The target is NADPH-dependent 7-cyano-7-deazaguanine reductase from Fibrobacterota.

Target sequence: MFYDNIRLLQEPGTKESLPKLEPIPSPMDNTGVVRIVFPEFTCVCPKTGYPDFGSIELYYQPDTSMVELKSWKLFLNAFRMIGTYHEEVTHFIFTHLCEQLSPTWAMVTGDFFPRGNVDTTVVFETPVQRPHGADTLLLRHTPHTRSYHG

Starting minibinder sequence: GKEEIIRIILYVFWMLFGLADDDEDEEEAREAFKEFLNEFFSEENAEYLFDLFMDFREAQMNSSDHEEIYDKYDEAADALEELLNQ

Modelled complex:
Amino acid sequence: MFYDNIRLLQEPGTKESLPKLEPIPSPMDNTGVVRIVFPEFTCVCPKTGYPDFGSIELYYQPDTSMVELKSWKLFLNAFRMIGTYHEEVTHFIFTHLCEQLSPTWAMVTGDFFPRGNVDTTVVFETPVQRPHGADTLLLRHTPHTRSYHG
Amino acid sequence: GKEEIIRIILYVFWMLFGLADDDEDEEEAREAFKEFLNEFFSEENAEYLFDLFMDFREAQMNSSDHEEIYDKYDEAADALEELLNQ
């Protein structure tokens, strides 16, 4: 079973071979806003070959379709061995979600953890007015940041 | 070569844990990964590598200290490379 799934995900190095997002019928009217966080995001620095770790957050208002969560997780996991710049991968994720789901509004953030004290946060958002609940949802959550336990 | 073996082990690690949705899936992935490591290493060395990769996974999932995530990855990857050189 696990080895069969590995074969389905074994086309590293190109974005055309990535797992497809699965749209499912939205059970909510077009007043809902959804936040999905993937804190285990990994891609590869194309210059050094070292992994870049980060967090991908999706905020969106579905029209007729929601993204099936396992397909979202599989899609994001497929970047773990793909060489890409932070801006490129965040943009690709954003455009691919918009192409597959046609949401009334979407925003994708990439928060990439520094190895050398430089944080990178990348944001892409559909160029439409935000739904009423979106600002409330954003104010409740901060981007992934370093916190101290002491 | 050694690079190909390292790449295969990383692919298996990422894929097994990328599919885990709950605690039962997580435990199943842990057992599968340990069994897979035994194909390349002694039981003692496979257990050592398994523990390092689980420490990395724990840090990636739960740590707010970004340096810890990279440190745990480097520790696991370095140990893997060192054992393949034996």

Every structure here, and the effect of every change, is computed rather than measured.

## Step 1

What happens when the starting binder takes H66→L and Y73→M, both in helix 4?

Prediction: The pair is predicted to be deleterious. H66 originally rests against target F113, and Y73 against target P51 and F53. The variant cannot be placed reliably, so its contacts are unknown, but losing one or both rings may weaken this packing.

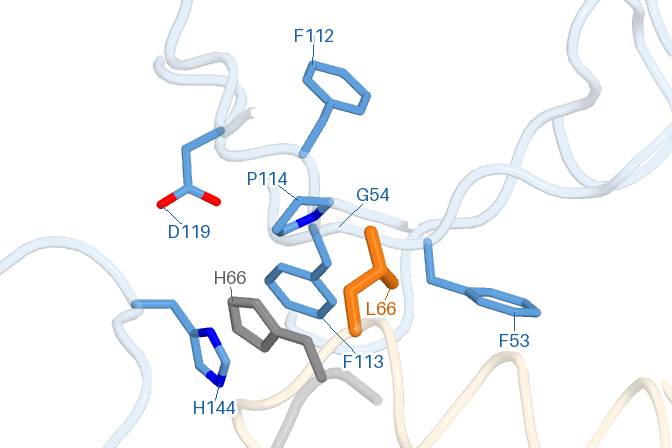
H66→L, overlaid on the earlier pose near target F53 and F113, with the old side chain gray, the new one orange and target residues blue. Only one of the repeated predictions is pictured each time, with dashes for its possible hydrogen bonds; only those that persist from model to model count as bonds in the text.

## Step 2

How does the starting design respond to M61→Y in helix 3 and E67→V in helix 4?

Prediction: It comes out about level, and neither change is kept. Y61 lies against target E40, which M61 only grazes, yet brings no evident gain. Binder position 67 has no lasting contact either way.

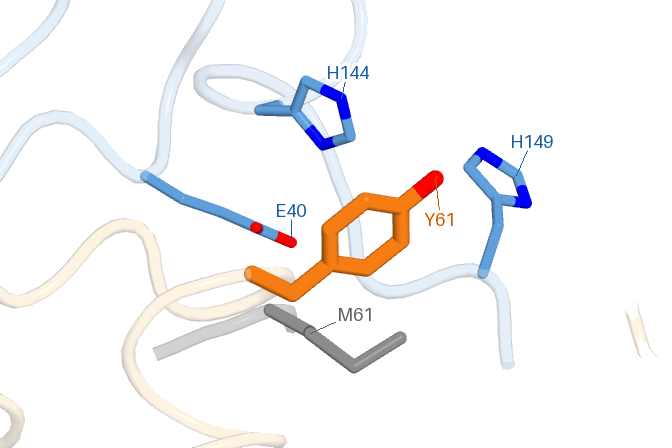
M61→Y beside target E40, H144 and H149.

## Step 3

What does A29→V do in the binder's helix 2?

Prediction: The change is predicted to be neutral and is set aside. Alanine's faint contact with target F2 disappears and the binder shifts, suggesting that this contact contributes little.

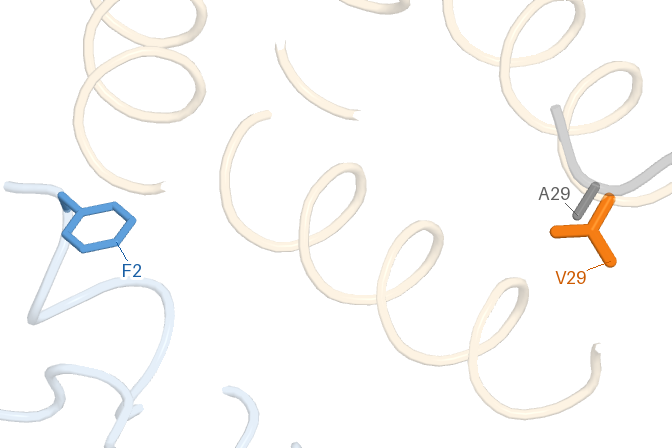
A29→V near target F2.

## Step 4

How does the binder fare with Y11→D in helix 1 and A32→I in helix 2?

Prediction: It comes out ahead and becomes the current lead. Y11 sits against target P12 and M81; D11 keeps the M81 contact and forms a salt bridge with positively charged target R80. The larger I32 reaches target Y3, where alanine had no stable partner.

Binder W14, M15 and L19 also gain contacts, while binder Q60 loses a hydrogen bond to target T42. Both charge pairing and added packing may contribute.

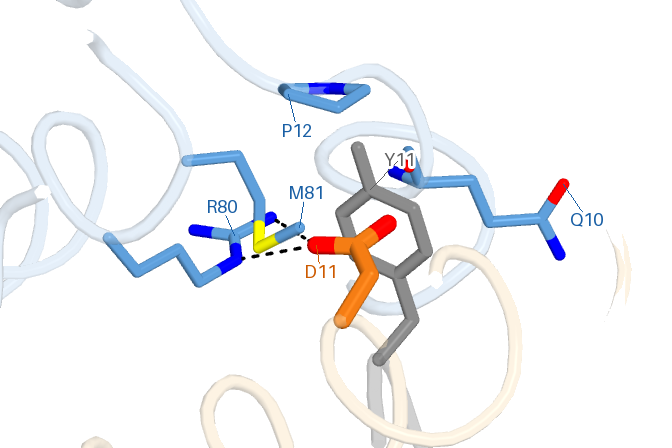
Y11→D among target P12, R80 and M81.

## Step 5

What follows from giving the current lead R57→N in helix 3 along with Y73→M?

Prediction: The variant falls far behind, with no dependable pose. R57 pairs with target E40, a salt bridge that uncharged asparagine cannot make, and Y73 nestles against target Y50, P51 and F53. Both setbacks involving Y73→M include another change, so blame remains uncertain.

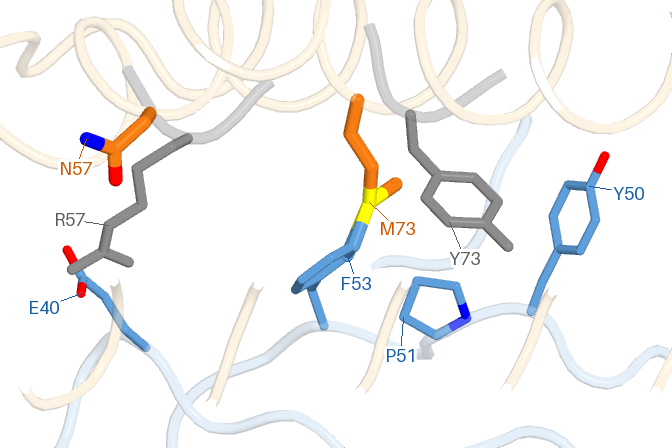
Y73→M and R57→N with target E40, Y50, P51 and F53.

## Step 6

Where do H66→I and E67→T leave the binder?

Prediction: Together they are predicted to be neutral and are not adopted. I66 retains histidine's contact with target F113 and adds target Y148 and a backbone hydrogen bond to target S147. T67 stays peripheral. Binder Y70 and Y73 lose some packing, perhaps offsetting the gains. A ring at binder position 66 appears dispensable.

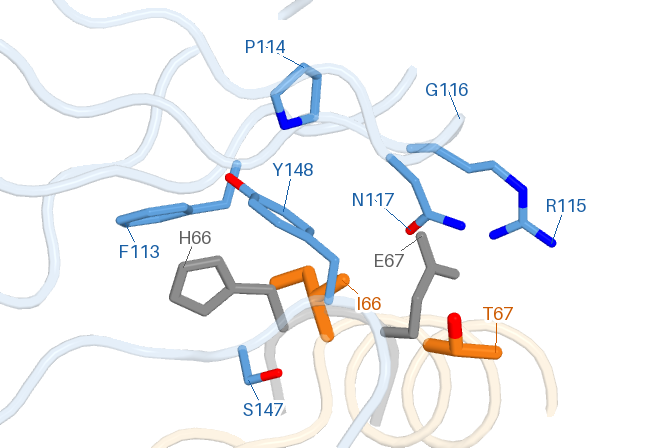
H66→I and E67→T near target F113, N117, S147 and Y148.

## Step 7

What is the effect of binder changes L19→P in helix 1 and E28→Y in helix 2?

Prediction: This pair comes out behind the current lead. L19 touches target L74 and N77 and hydrogen-bonds through its backbone to target K73; proline keeps only L74. Y28 loses the contact E28 makes with target Y3. Proline's constrained backbone may suit this helix poorly, though either loss could matter.

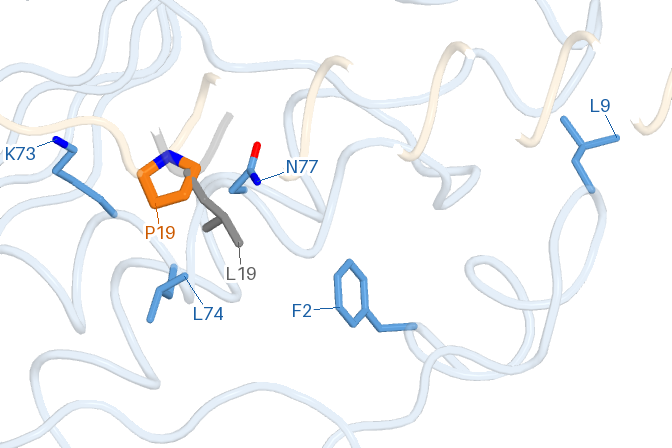
L19→P beside target K73, L74 and N77.

## Step 8

How do D21→E in a binder loop and F56→I in helix 3 compare with the current lead?

Prediction: They are predicted to be strongly deleterious. D21 forms salt bridges with target K70 and K73, and F56 meets target F53. No trustworthy pose emerges afterward. Glutamate preserves the charge, so its extra length or the missing ring at position 56 may be responsible.

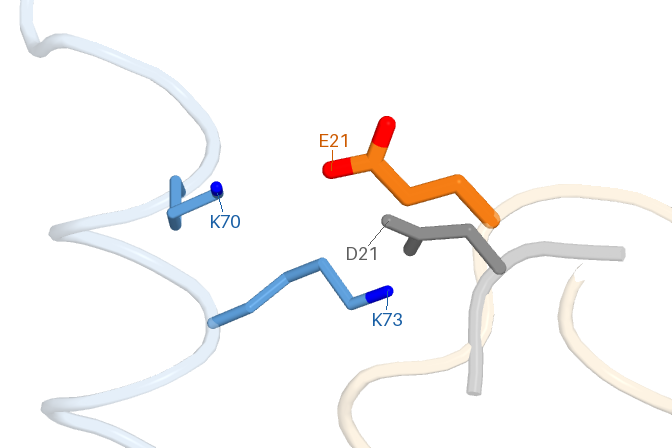
D21→E with target K70 and K73.

## Step 9

What if the binder combines E28→K with D74→E in helix 4?

Prediction: The design lands far behind. E74 preserves aspartate's hydrogen bond to target Y50 and salt bridge to target R115, but K28 loses target Y3. The binder shifts, breaking the bridge from its D11 to target R80. Either the reversed charge or the longer acid might drive that movement.

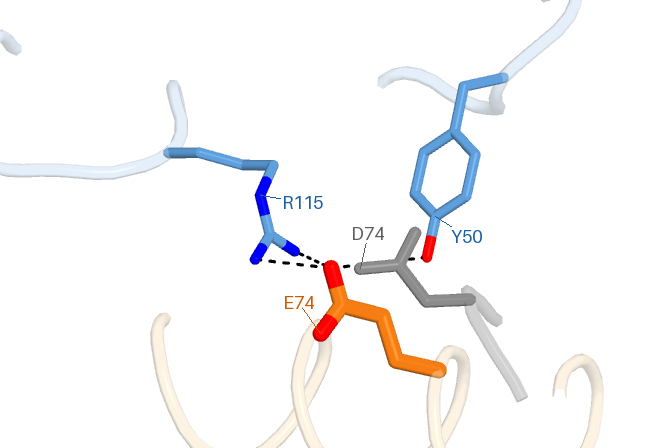
D74→E beside target Y50 and R115.

## Step 10

How do D11→K and L16→M play out in the binder's helix 1?

Prediction: The combination is predicted to be deleterious. K11 still touches target M81 and gains a hydrogen bond to the backbone of target Q10, but the bridge to target R80 is gone. M16 exchanges target Y3 for F2 and I6. This fits a preference for an acid near R80, without isolating it.

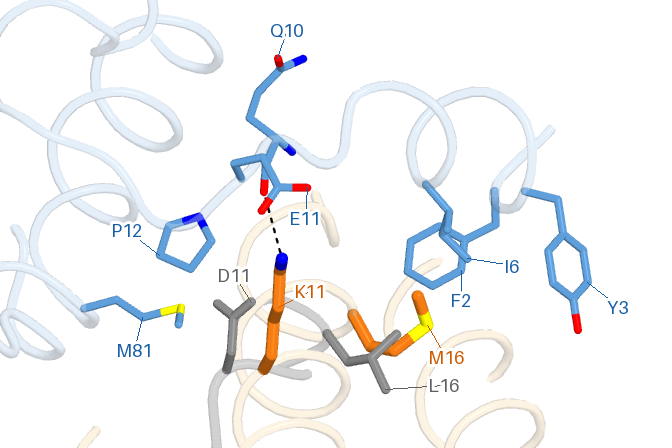
D11→K and L16→M among target F2, Y3, I6, Q10 and M81.

## Step 11

What does Y70→P alone do in the binder's helix 4?

Prediction: It puts the design far behind the current lead. Y70 hydrogen-bonds to the backbone of target F53 and F113 while lying against both, plus P114 and R115. Proline keeps most of these neighbors but neither bond, and the binder moves, separating its D11 from target R80. Lost hydrogen bonds and helix distortion are both plausible causes.

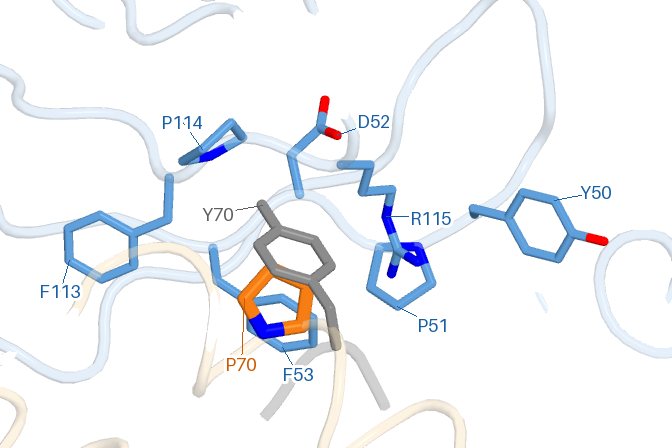
Y70→P among target F53, F113, P114 and R115.

## Step 12

How does the current lead respond to M61→R?

Prediction: Essentially nothing changes, and methionine stays. Like M61, R61 only brushes target E40. An opposite charge nearby does not guarantee a salt bridge.

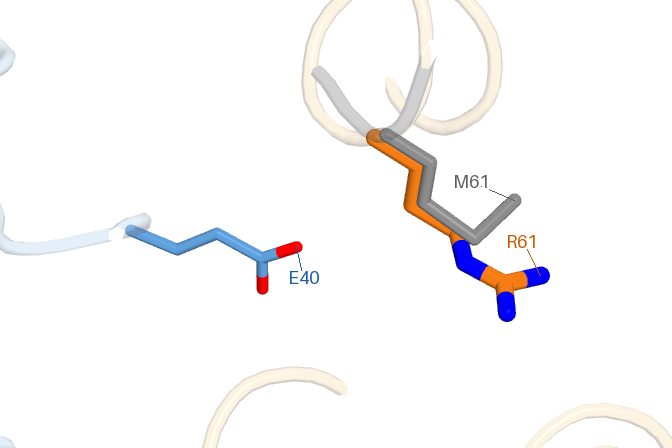
M61→R near target E40.

## Step 13

What comes of W14→S in the binder's helix 1 together with D21→W?

Prediction: The variant trails the current lead. S14 keeps the backbone hydrogen bond to target N77 and contact with R80, but gives up tryptophan's packing against target T42, P51, F53 and M81. W21 rests against target L69, K70 and K73 without aspartate's salt bridges. Reduced burial and lost charge pairing could each be costly.

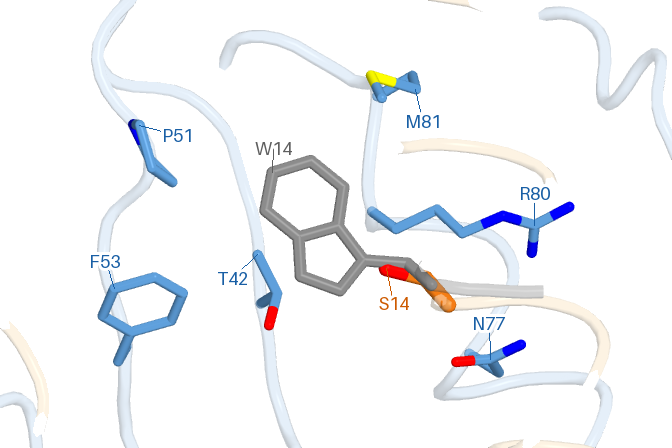
W14→S with target T42, F53, N77 and R80.

## Step 14

What happens with L19→Y and A20→Y, where the binder's helix 1 runs into a loop?

Prediction: These changes are predicted to be strongly deleterious. Both original residues make backbone hydrogen bonds to target K73, whereas the tyrosines merely skim target L74. The binder repositions, losing the bridge from its D11 to target R80 and bringing its positive R57 near that arginine. Two bulky rings may not fit here.

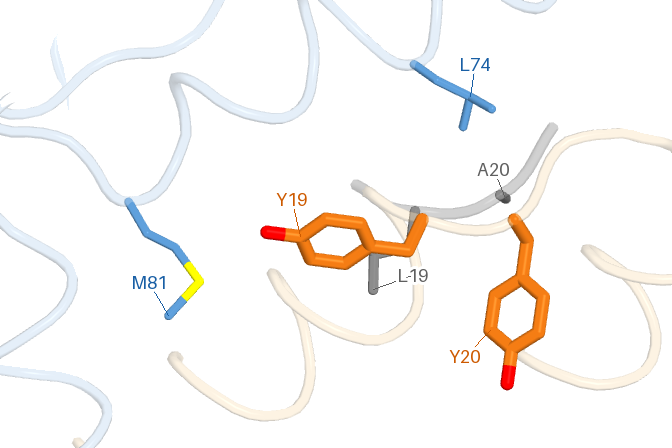
L19→Y and A20→Y near target L74 and M81, with the old binder overlaid on the new pose.

## Step 15

How does the binder fare with E28→I and F36→V in helix 2?

Prediction: It comes out ahead, and both changes enter the current lead. E28 touches target Y3, while I28 reaches both F2 and Y3, and binder L19 gains target N5 and L9. A nonpolar side chain plausibly suits those aromatic rings. Binder position 36 has no persistent target contact before or after, but could act indirectly.

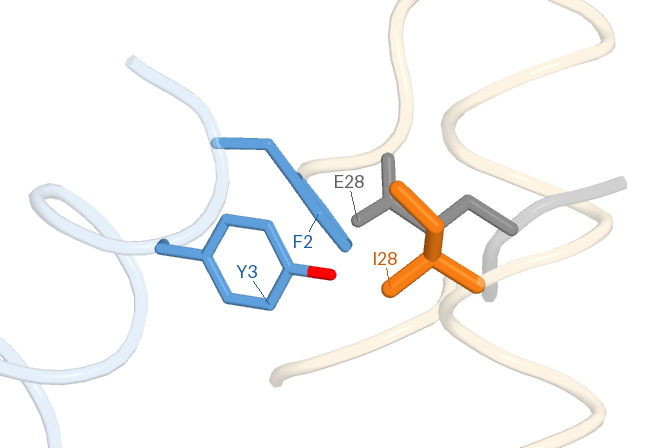
E28→I beside target F2 and Y3.

## Step 16

Where do L16→Q and Y73→I put the design?

Prediction: It drops far behind the current lead. Polar Q16 loses leucine's contact with target I6, and I73 leaves target P51, only grazing R115. The binder shifts, and its R7 and D11 part from target M81. Replacing Y73 again accompanies a setback, though another change is again present.

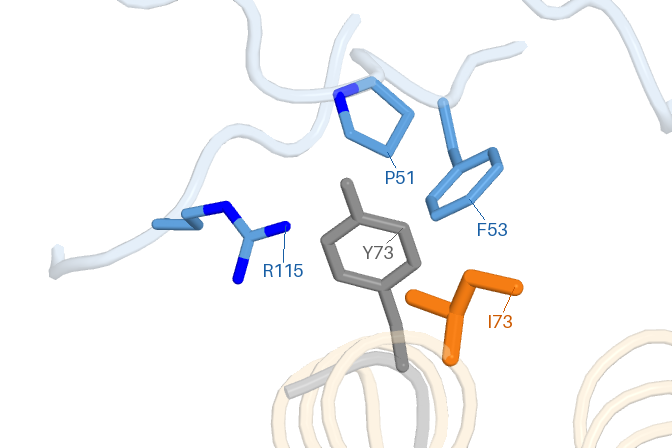
Y73→I near target P51, F53 and R115.

## Step 17

What does W14→F do to the binder on its own?

Prediction: The change is predicted to be beneficial and is kept. F14 retains packing against target T42, F53 and R80 and the backbone hydrogen bond to N77, while losing target P51. Binder M15, L16 and L19 also shed contacts. The smaller ring may fit more comfortably, but the contacts do not explain the gain.

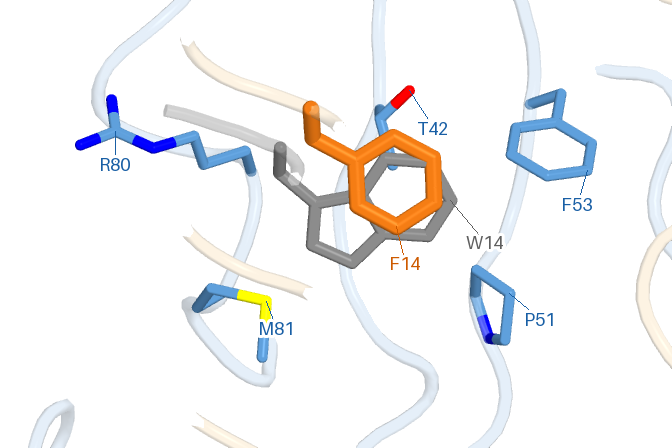
W14→F among target T42, P51, F53 and R80.

## What this target wants

The best design carries Y11→D, W14→F, E28→I, A32→I and F36→V. It comes out far ahead of the start, with a confidently predicted interface.

Final sequence: GKEEIIRIILDVFFMLFGLADDDEDEEIAREIFKEVLNEFFSEENAEYLFDLFMDFREAQMNSSDHEEIYDKYDEAADALEELLNQ

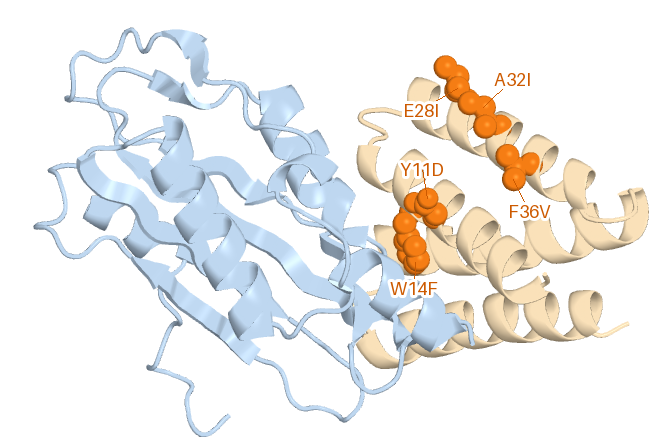
The final complex, with the target pale blue, the binder pale orange and side chains that differ from the start as orange spheres.

The predictions favor aromatic and nonpolar side chains around target P51, F53 and F113, supplied by binder F14, F56, I69, Y70 and Y73. Single changes give the clearest evidence: phenylalanine is preferred to tryptophan at position 14, and hydrogen-bonding tyrosine is much preferred to proline at 70.

Around this patch they favor complementary charges, with binder D11, D21 and D74 facing target R80, K73 and R115, respectively, and binder R57 facing target E40. Leucine at binder position 19 and isoleucine at 28 and 32 also belong to the favored design, although neither isoleucine is among its final contacts. These preferences rest on paired changes and are less certain.

Binder positions 29, 61 and 67 tolerate the substitutions tried. The predictions argue against proline in the contacting helices, paired bulky rings at binder positions 19 and 20, and combinations that remove the salt bridges or the rings at binder positions 14, 56 and 73.